User: The target is a UVR domain-containing protein from Ilumatobacter.

Target sequence: MATVSSPNARQVSCDICSARRVRLTASRSAAADRLNELADVAELMDDFNSAVRLRRQASELRIAAMRLLDE

Starting minibinder: SLSLKQYKEIALKLIKGIFENEKDPEEILKEILEELDIDPSEDDIEVLEQLIKNLLIVKKEFDKFAAKAEKNGKPELAKIIKESNLEHFKKKLN

The predicted pose of the binder on its target:
Amino acid sequence: MATVSSPNARQVSCDICSARRVRLTASRSAAADRLNELADVAELMDDFNSAVRLRRQASELRIAAMRLLDE
Amino acid sequence: SLSLKQYKEIALKLIKGIFENEKDPEEILKEILEELDIDPSEDDIEVLEQLIKNLLIVKKEFDKFAAKAEKNGKPELAKIIKESNLEHFKKKLN
């Protein structure tokens, strides 16, 4: 029994997963960038607790984006 | 499935619609897909829905801070926050 080498089927599946991961990563990174920008605004308003919270949210989105790339 | 170019075009129109016009993002998405004559797969729809969820999170935080700016006597800052402009942010990031 020959080993099934269906690189086209696996390659197509990997390409779809890769494109999905690229799009999800871009979405999370864009959201993180916007939250960091808002954190800068919070600092200008002396709302430092909100700035820390917003930067933490942004960091979590960026970490999730990096984990998606490693999968 | 959507090409990367199609996805980027949809995403930019979504961002503009959500932040500029405050319309229902699901209606905006339907209008964009109809305008571009795109019939997205179920997987493409799931990716676009995740984008919408992330954009709504960001918009909620912007709206909260616009309200805080108004309460703090900074109505011009509140207006800038509420009217956030994708092109303005892109230029500032460059």

Advisor: All structures and binding outcomes here are computed predictions, not laboratory measurements.

User: The first step is p.Gln50Glu, where the binder's glutamine rests against target Leu24. Would predicted binding get stronger?

Advisor: Yes, much stronger, making this the running best. Binder Glu50 keeps that contact and adds a salt bridge to target Arg28. The gain likely comes from adding a complementary charge with little change in shape.

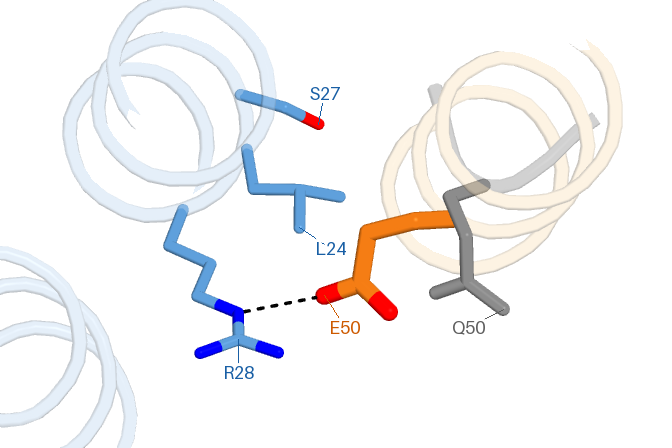
p.Gln50Glu, with the old side chain gray, the new one orange, and target Leu24, Ser27 and Arg28 blue. Each close-up shows one of several predicted models, with close polar atoms joined by dashes; only those that persist from model to model count as bonds in the text.

User: Binder Val47 nestles against target Arg20, Arg23 and Leu24. Following p.Val47Arg, how does the binder compare with the running best?

Advisor: It is predicted to bind far worse. The new arginine still touches target Leu24 but lies near target Arg20, suggesting charge repulsion. Binder Leu2 also loses its backbone hydrogen bond to target Arg23.

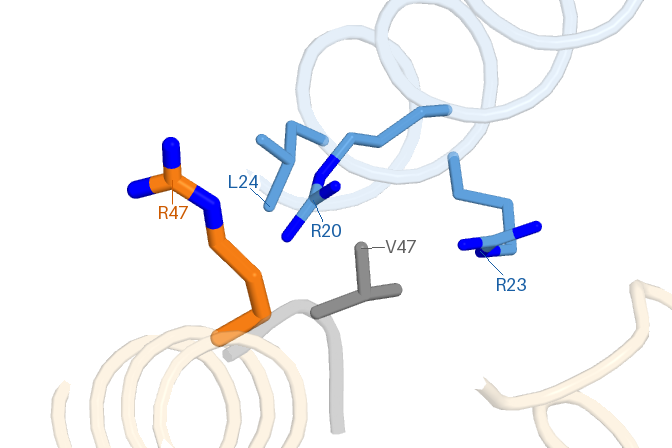
p.Val47Arg beside target Arg20, Arg23 and Leu24.

User: Next come p.Tyr7Ile, p.Glu46Phe and p.Phe65Leu. The tyrosine touches target Arg23, the glutamate pairs with target Arg20, and binder Phe65 meets target Leu38, Ala42, Ser50 and Leu54. My budget covers only predicted improvements. Does this qualify?

Advisor: It doesn't; predicted binding goes down. Binder Ile7 and Phe46 keep their partners, but position 46 loses its salt bridge, a plausible cost. Binder Leu65 trades target Ser50 and Leu54 for Val41 and Met45. No mutation can be blamed individually.

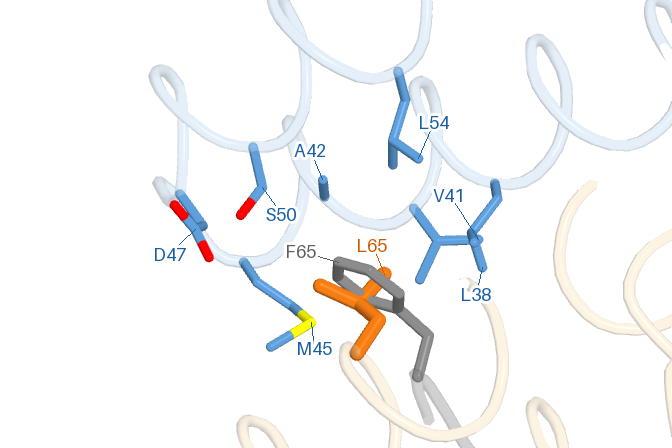
p.Phe65Leu among target Leu38, Val41, Ala42, Met45, Ser50 and Leu54.

User: Binder Glu46 pairs with target Arg20, binder Lys68 bonds to target Asp47 and Ser50, and binder Ser84 to target Arg34. Do p.Glu46Gln, p.Lys68Arg and p.Ser84Trp reduce predicted affinity?

Advisor: Yes, it is expected to decrease. Binder Arg68 keeps the salt bridge to target Asp47, and the tryptophan lies against target Arg34 and Val41, but the glutamine only grazes target Arg20. Losing that charge pair may contribute.

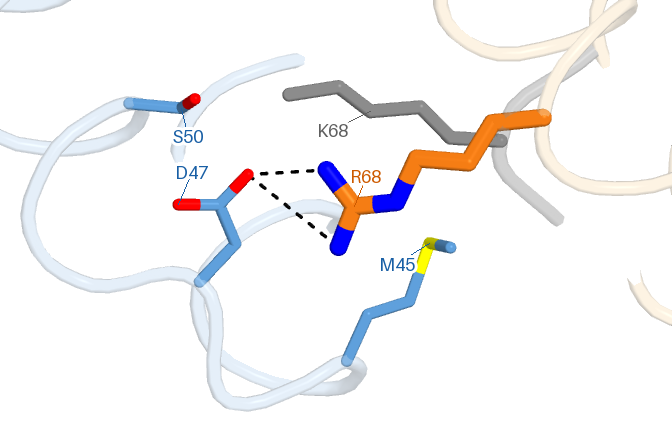
p.Lys68Arg near target Met45, Asp47 and Ser50.

User: Binder Tyr7 and Asp43 touch target Arg23 and Arg20 respectively, while binder Phe62 covers target Arg34 and Leu38. With p.Tyr7Asp, p.Asp43Tyr and p.Phe62Leu, is modelled binding stronger or weaker?

Advisor: Much weaker in the prediction, although binder Asp7 forms salt bridges with target Arg20 and Arg23. The new tyrosine still meets target Arg20, and the leucine keeps only target Leu38. Removing the ring at binder position 7 or the charge at 43 may outweigh the new pairs.

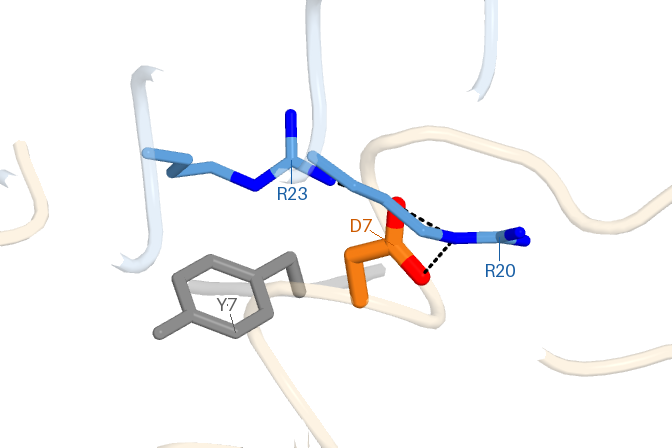
p.Tyr7Asp beside target Arg20 and Arg23.

User: Binder Glu50 and Glu61 pair with target Arg28 and Arg53, and binder Asn54 hydrogen-bonds to target Ser27. With p.Glu50Ala, p.Asn54Ser and p.Glu61Lys, would predicted binding get stronger?

Advisor: No, it is expected to weaken greatly. The complex is too uncertain to describe new contacts. Removing both acids and placing a lysine near target Arg53 probably spoils the charge match.

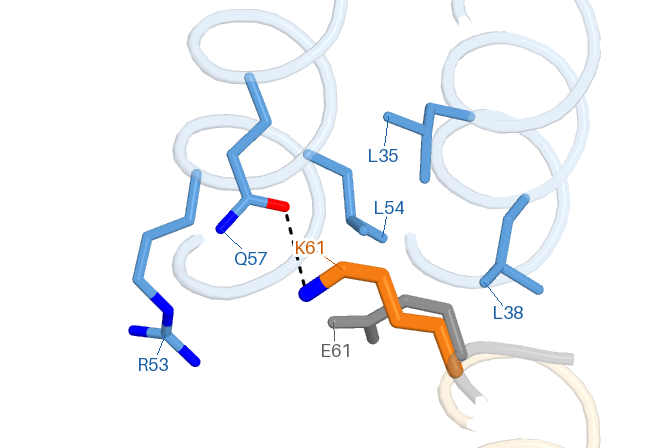
p.Glu61Lys with target Leu35, Arg53 and Leu54.

User: Binder Glu46 pairs with target Arg20, and binder Phe62 and His88 both lean on target Arg34. Following p.Glu46Gln, p.Phe62Leu and p.His88Asn, how does the binder compare?

Advisor: It is predicted to bind worse than the running best. The glutamine and asparagine hydrogen-bond to target Arg20 and Glu37 respectively, while the leucine merely brushes target Leu38. These bonds apparently cannot replace the lost salt bridge and packing.

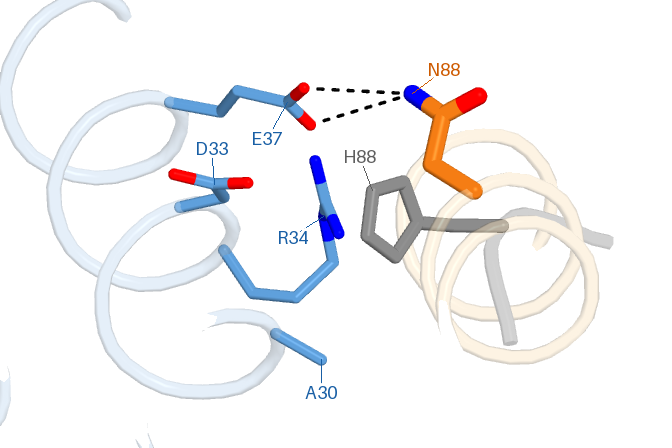
p.His88Asn near target Ala30, Asp33, Arg34 and Glu37.

User: Binder Ser3 has a backbone hydrogen bond with target Arg23, while binder Ser84 and His88 contact target Arg34. Do p.Ser3Thr, p.Ser84Lys and p.His88Gln qualify for my budget?

Advisor: They don't; predicted binding is flat, so the running best stays. The threonine and lysine hardly reach those partners, and the glutamine has no stable contact, suggesting the original interactions are dispensable here.

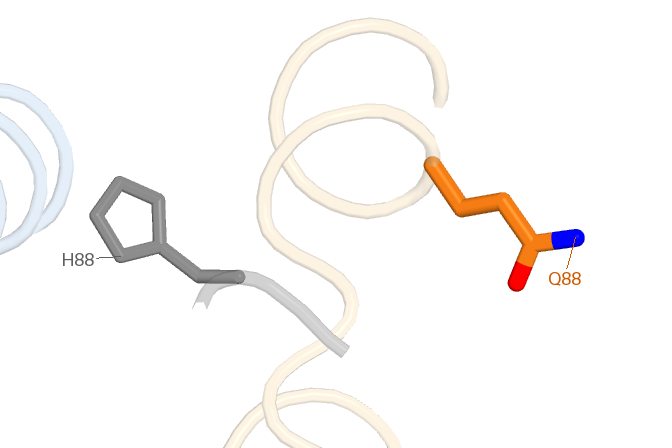
p.His88Gln, with the old binder overlaid on the new pose and no target residue close enough to draw.

User: Binder Leu4 grazes target Arg23, binder Asn54 contacts target Ser27 and Ala31, and binder Ile81 touches target Val41. Do p.Leu4Met, p.Asn54Gln and p.Ile81Leu reduce predicted affinity?

Advisor: No, computed affinity increases, and all three join the running best. Binder positions 4 and 81 keep their contacts. Binder Gln54 loses a hydrogen bond but lies along target Ser27, Arg28 and Ala31, and binder Glu50 now also packs against that arginine. This snugger fit may help, though no mutation is isolated.

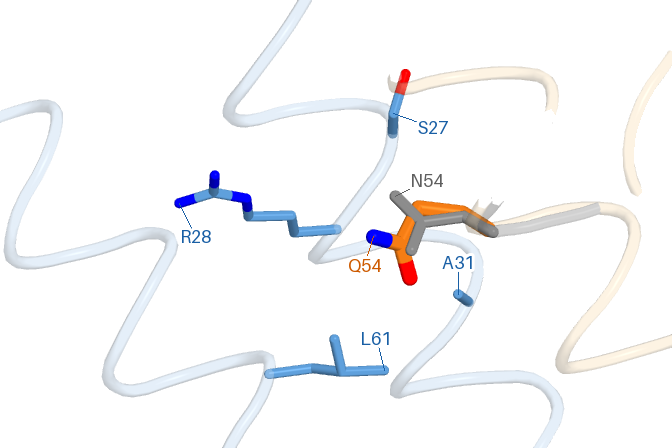
p.Asn54Gln beside target Ser27, Arg28 and Ala31.

User: Binder Met4 skims target Arg23, binder Glu61 contacts target Leu35, Arg53 and Leu54, and binder His88 meets target Ala30 and Arg34. With p.Met4Gln, p.Glu61Tyr and p.His88Gln, is modelled binding stronger or weaker?

Advisor: Weaker, by prediction. Binder position 4 stays peripheral and 88 disengages, while the tyrosine swaps the salt bridge to target Arg53 for a hydrogen bond to target Gln57. Packing also thins at binder positions 50, 54 and 81, so several losses may add up.

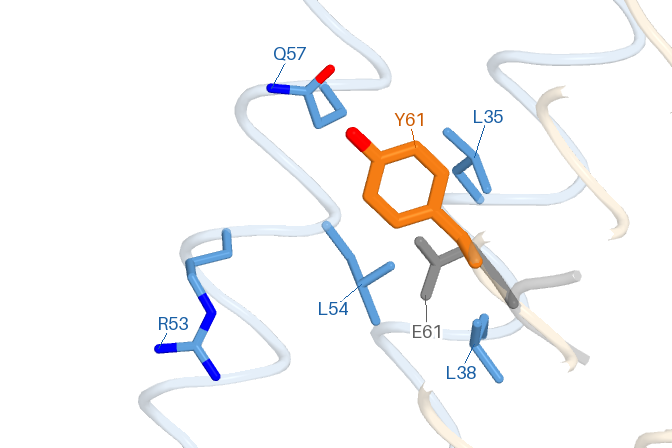
p.Glu61Tyr among target Leu35, Arg53, Leu54 and Gln57.

User: Binder Pro25 has no lasting target contact, binder Phe62 covers target Arg34 and Leu38, and binder Asn85 hydrogen-bonds to that arginine. Would p.Pro25Asp, p.Phe62Glu and p.Asn85Lys strengthen predicted binding?

Advisor: No, it is expected to weaken instead. The aspartate stays off the interface, the glutamate pairs with target Arg34, and the lysine loses the hydrogen bond. Placing an acid against hydrophobic target Leu38 may cost more than the pairing returns.

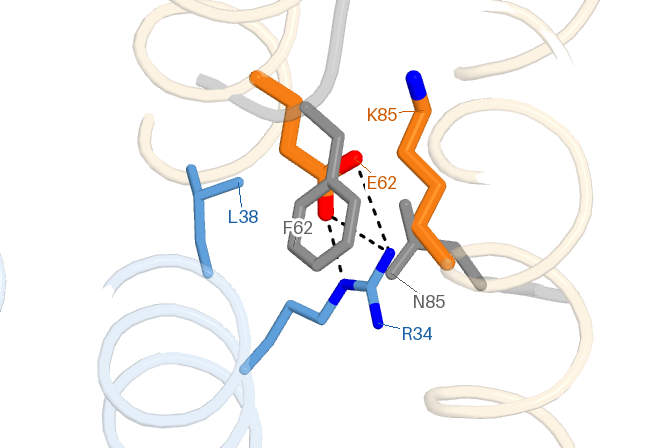
p.Phe62Glu and p.Asn85Lys near target Arg34 and Leu38.

User: Binder Lys64 sits near the similarly charged target Arg53. Following p.Lys64Trp, how does the binder compare?

Advisor: It is predicted to bind comparably, and the running best stands. The tryptophan only brushes target Asp47 and Ser50, suggesting a position at the interface's edge.

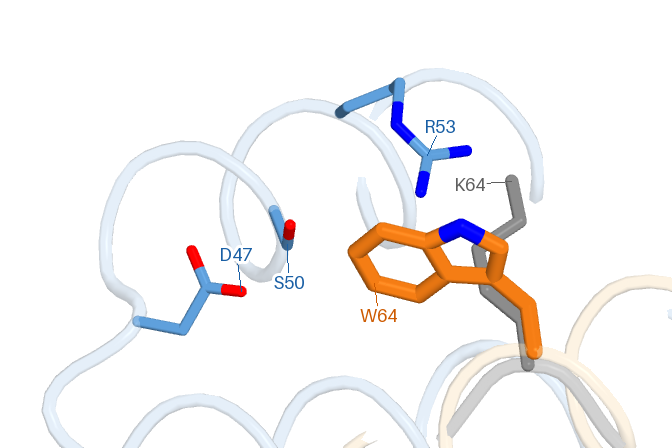
p.Lys64Trp near target Asp47, Ser50 and Arg53.

User: Binder Ser1 grazes target Arg23, binder Leu2 makes a backbone hydrogen bond with it, and binder Tyr7 rests on it. Do p.Ser1Leu, p.Leu2Pro and p.Tyr7Glu earn a place in my budget?

Advisor: They don't; predicted binding drops sharply. The glutamate pairs with target Arg23, but the binder's first two residues lose contact. Proline may distort that backbone, and the tyrosine ring may be missed.

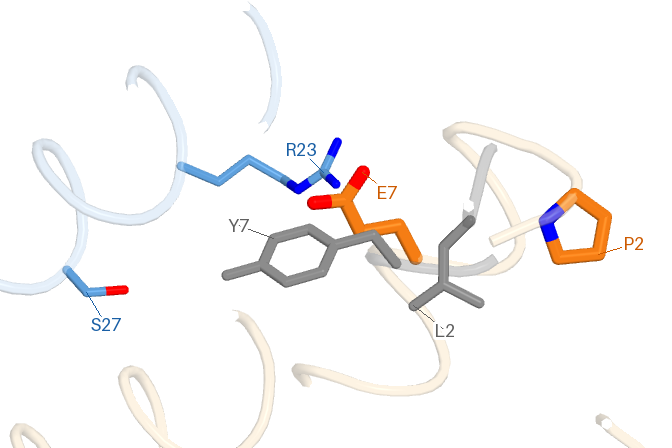
p.Tyr7Glu and p.Leu2Pro beside target Arg23 and Ser27.

User: Binder Asp43 touches target Arg20, binder Gln54 spans target Ser27, Arg28 and Ala31, and binder Glu61 pairs with target Arg53. Do p.Asp43Lys, p.Gln54Glu and p.Glu61Ala reduce predicted affinity?

Advisor: No, computed affinity seems steady, leaving the running best unchanged. Binder Glu54 bonds to target Ser27 and pairs with target Arg28, perhaps offsetting the contacts the lysine and alanine give up.

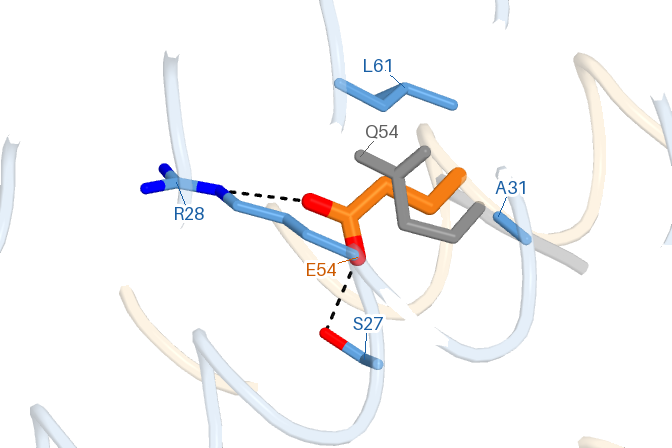
p.Gln54Glu beside target Ser27, Arg28 and Ala31.

User: Binder Met4 skims target Arg23, binder Phe62 covers target Arg34 and Leu38, and binder Phe65 meets target Leu38, Ala42, Ser50 and Leu54. With p.Met4Leu, p.Phe62Ala and p.Phe65Leu, is modelled binding stronger or weaker?

Advisor: Stronger in the prediction, so this becomes the running best. Binder Leu4 remains peripheral, the alanine touches target Leu38, and binder Leu65 fits against target Leu38, Val41, Ala42 and Met45. Smaller side chains may let the helices settle together. Since p.Phe65Leu also appears in an unfavorable step, context probably matters.

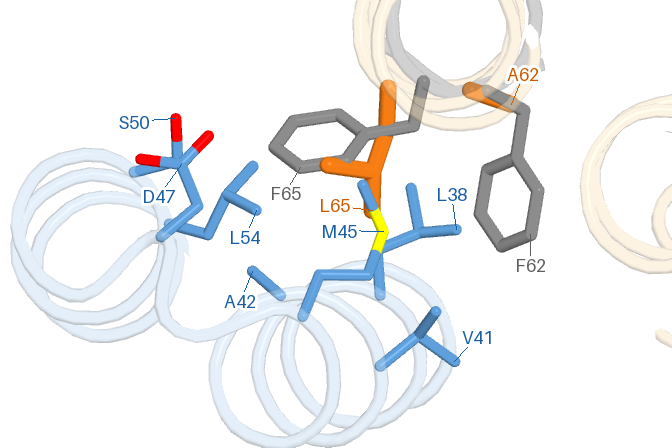
p.Phe65Leu and p.Phe62Ala among target Leu38, Val41, Ala42 and Met45.

User: Binder Lys64 still lies near target Arg53. Would p.Lys64Glu strengthen predicted binding?

Advisor: No, it is expected to stay about the same, so the lysine remains. The glutamate scarcely reaches target Arg53, which may explain why reversing the charge matters little.

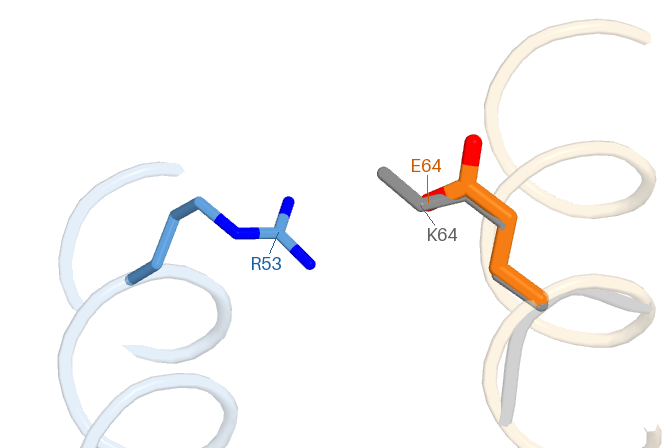
p.Lys64Glu near target Arg53.

User: Which design ranks best overall?

Advisor: The one carrying p.Gln50Glu, p.Asn54Gln, p.Phe62Ala, p.Phe65Leu and p.Ile81Leu. It is predicted to bind far better than the start, with a confidently modelled interface.

Its sequence: SLSLKQYKEIALKLIKGIFENEKDPEEILKEILEELDIDPSEDDIEVLEELIKQLLIVKKEADKLAAKAEKNGKPELAKILKESNLEHFKKKLN

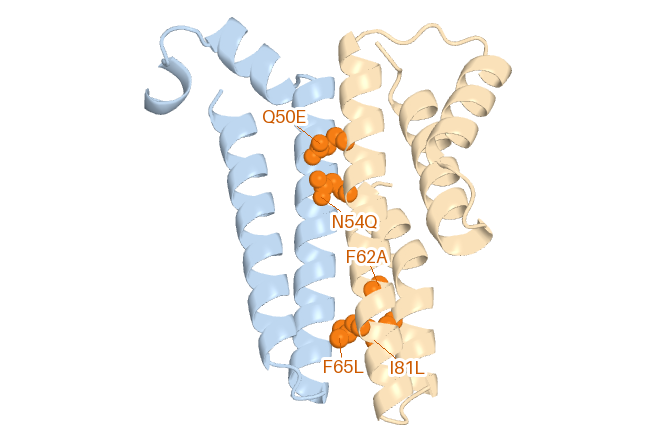
The final complex, with the target pale blue, the binder pale orange, and side chains that differ from the start as orange spheres.

User: What does this target want from a binder?

Advisor: The predictions favor acids along the binder's third helix, facing the target's arginines. Binder Glu50 opposite target Arg28 is the clearest case. Binder Glu46 opposite target Arg20 also looks worth keeping, as does binder Tyr7 against target Arg23, though that evidence comes from combined mutations. Binder Glu61 pairs with target Arg53 but seems replaceable in some contexts.

They also favor, in combination, binder Gln54 over target Ser27 and Ala31, and modest nonpolar side chains at binder positions 62, 65 and 81 against the target patch from Leu38 to Met45. Binder position 64 appears tolerant.

They argue against arginine in place of binder Val47 and, less conclusively, against lysine at binder position 61, an acid at 7 or 62, and proline at 2. An extra salt bridge does not reliably improve predicted binding when packing or backbone contacts are lost along the way.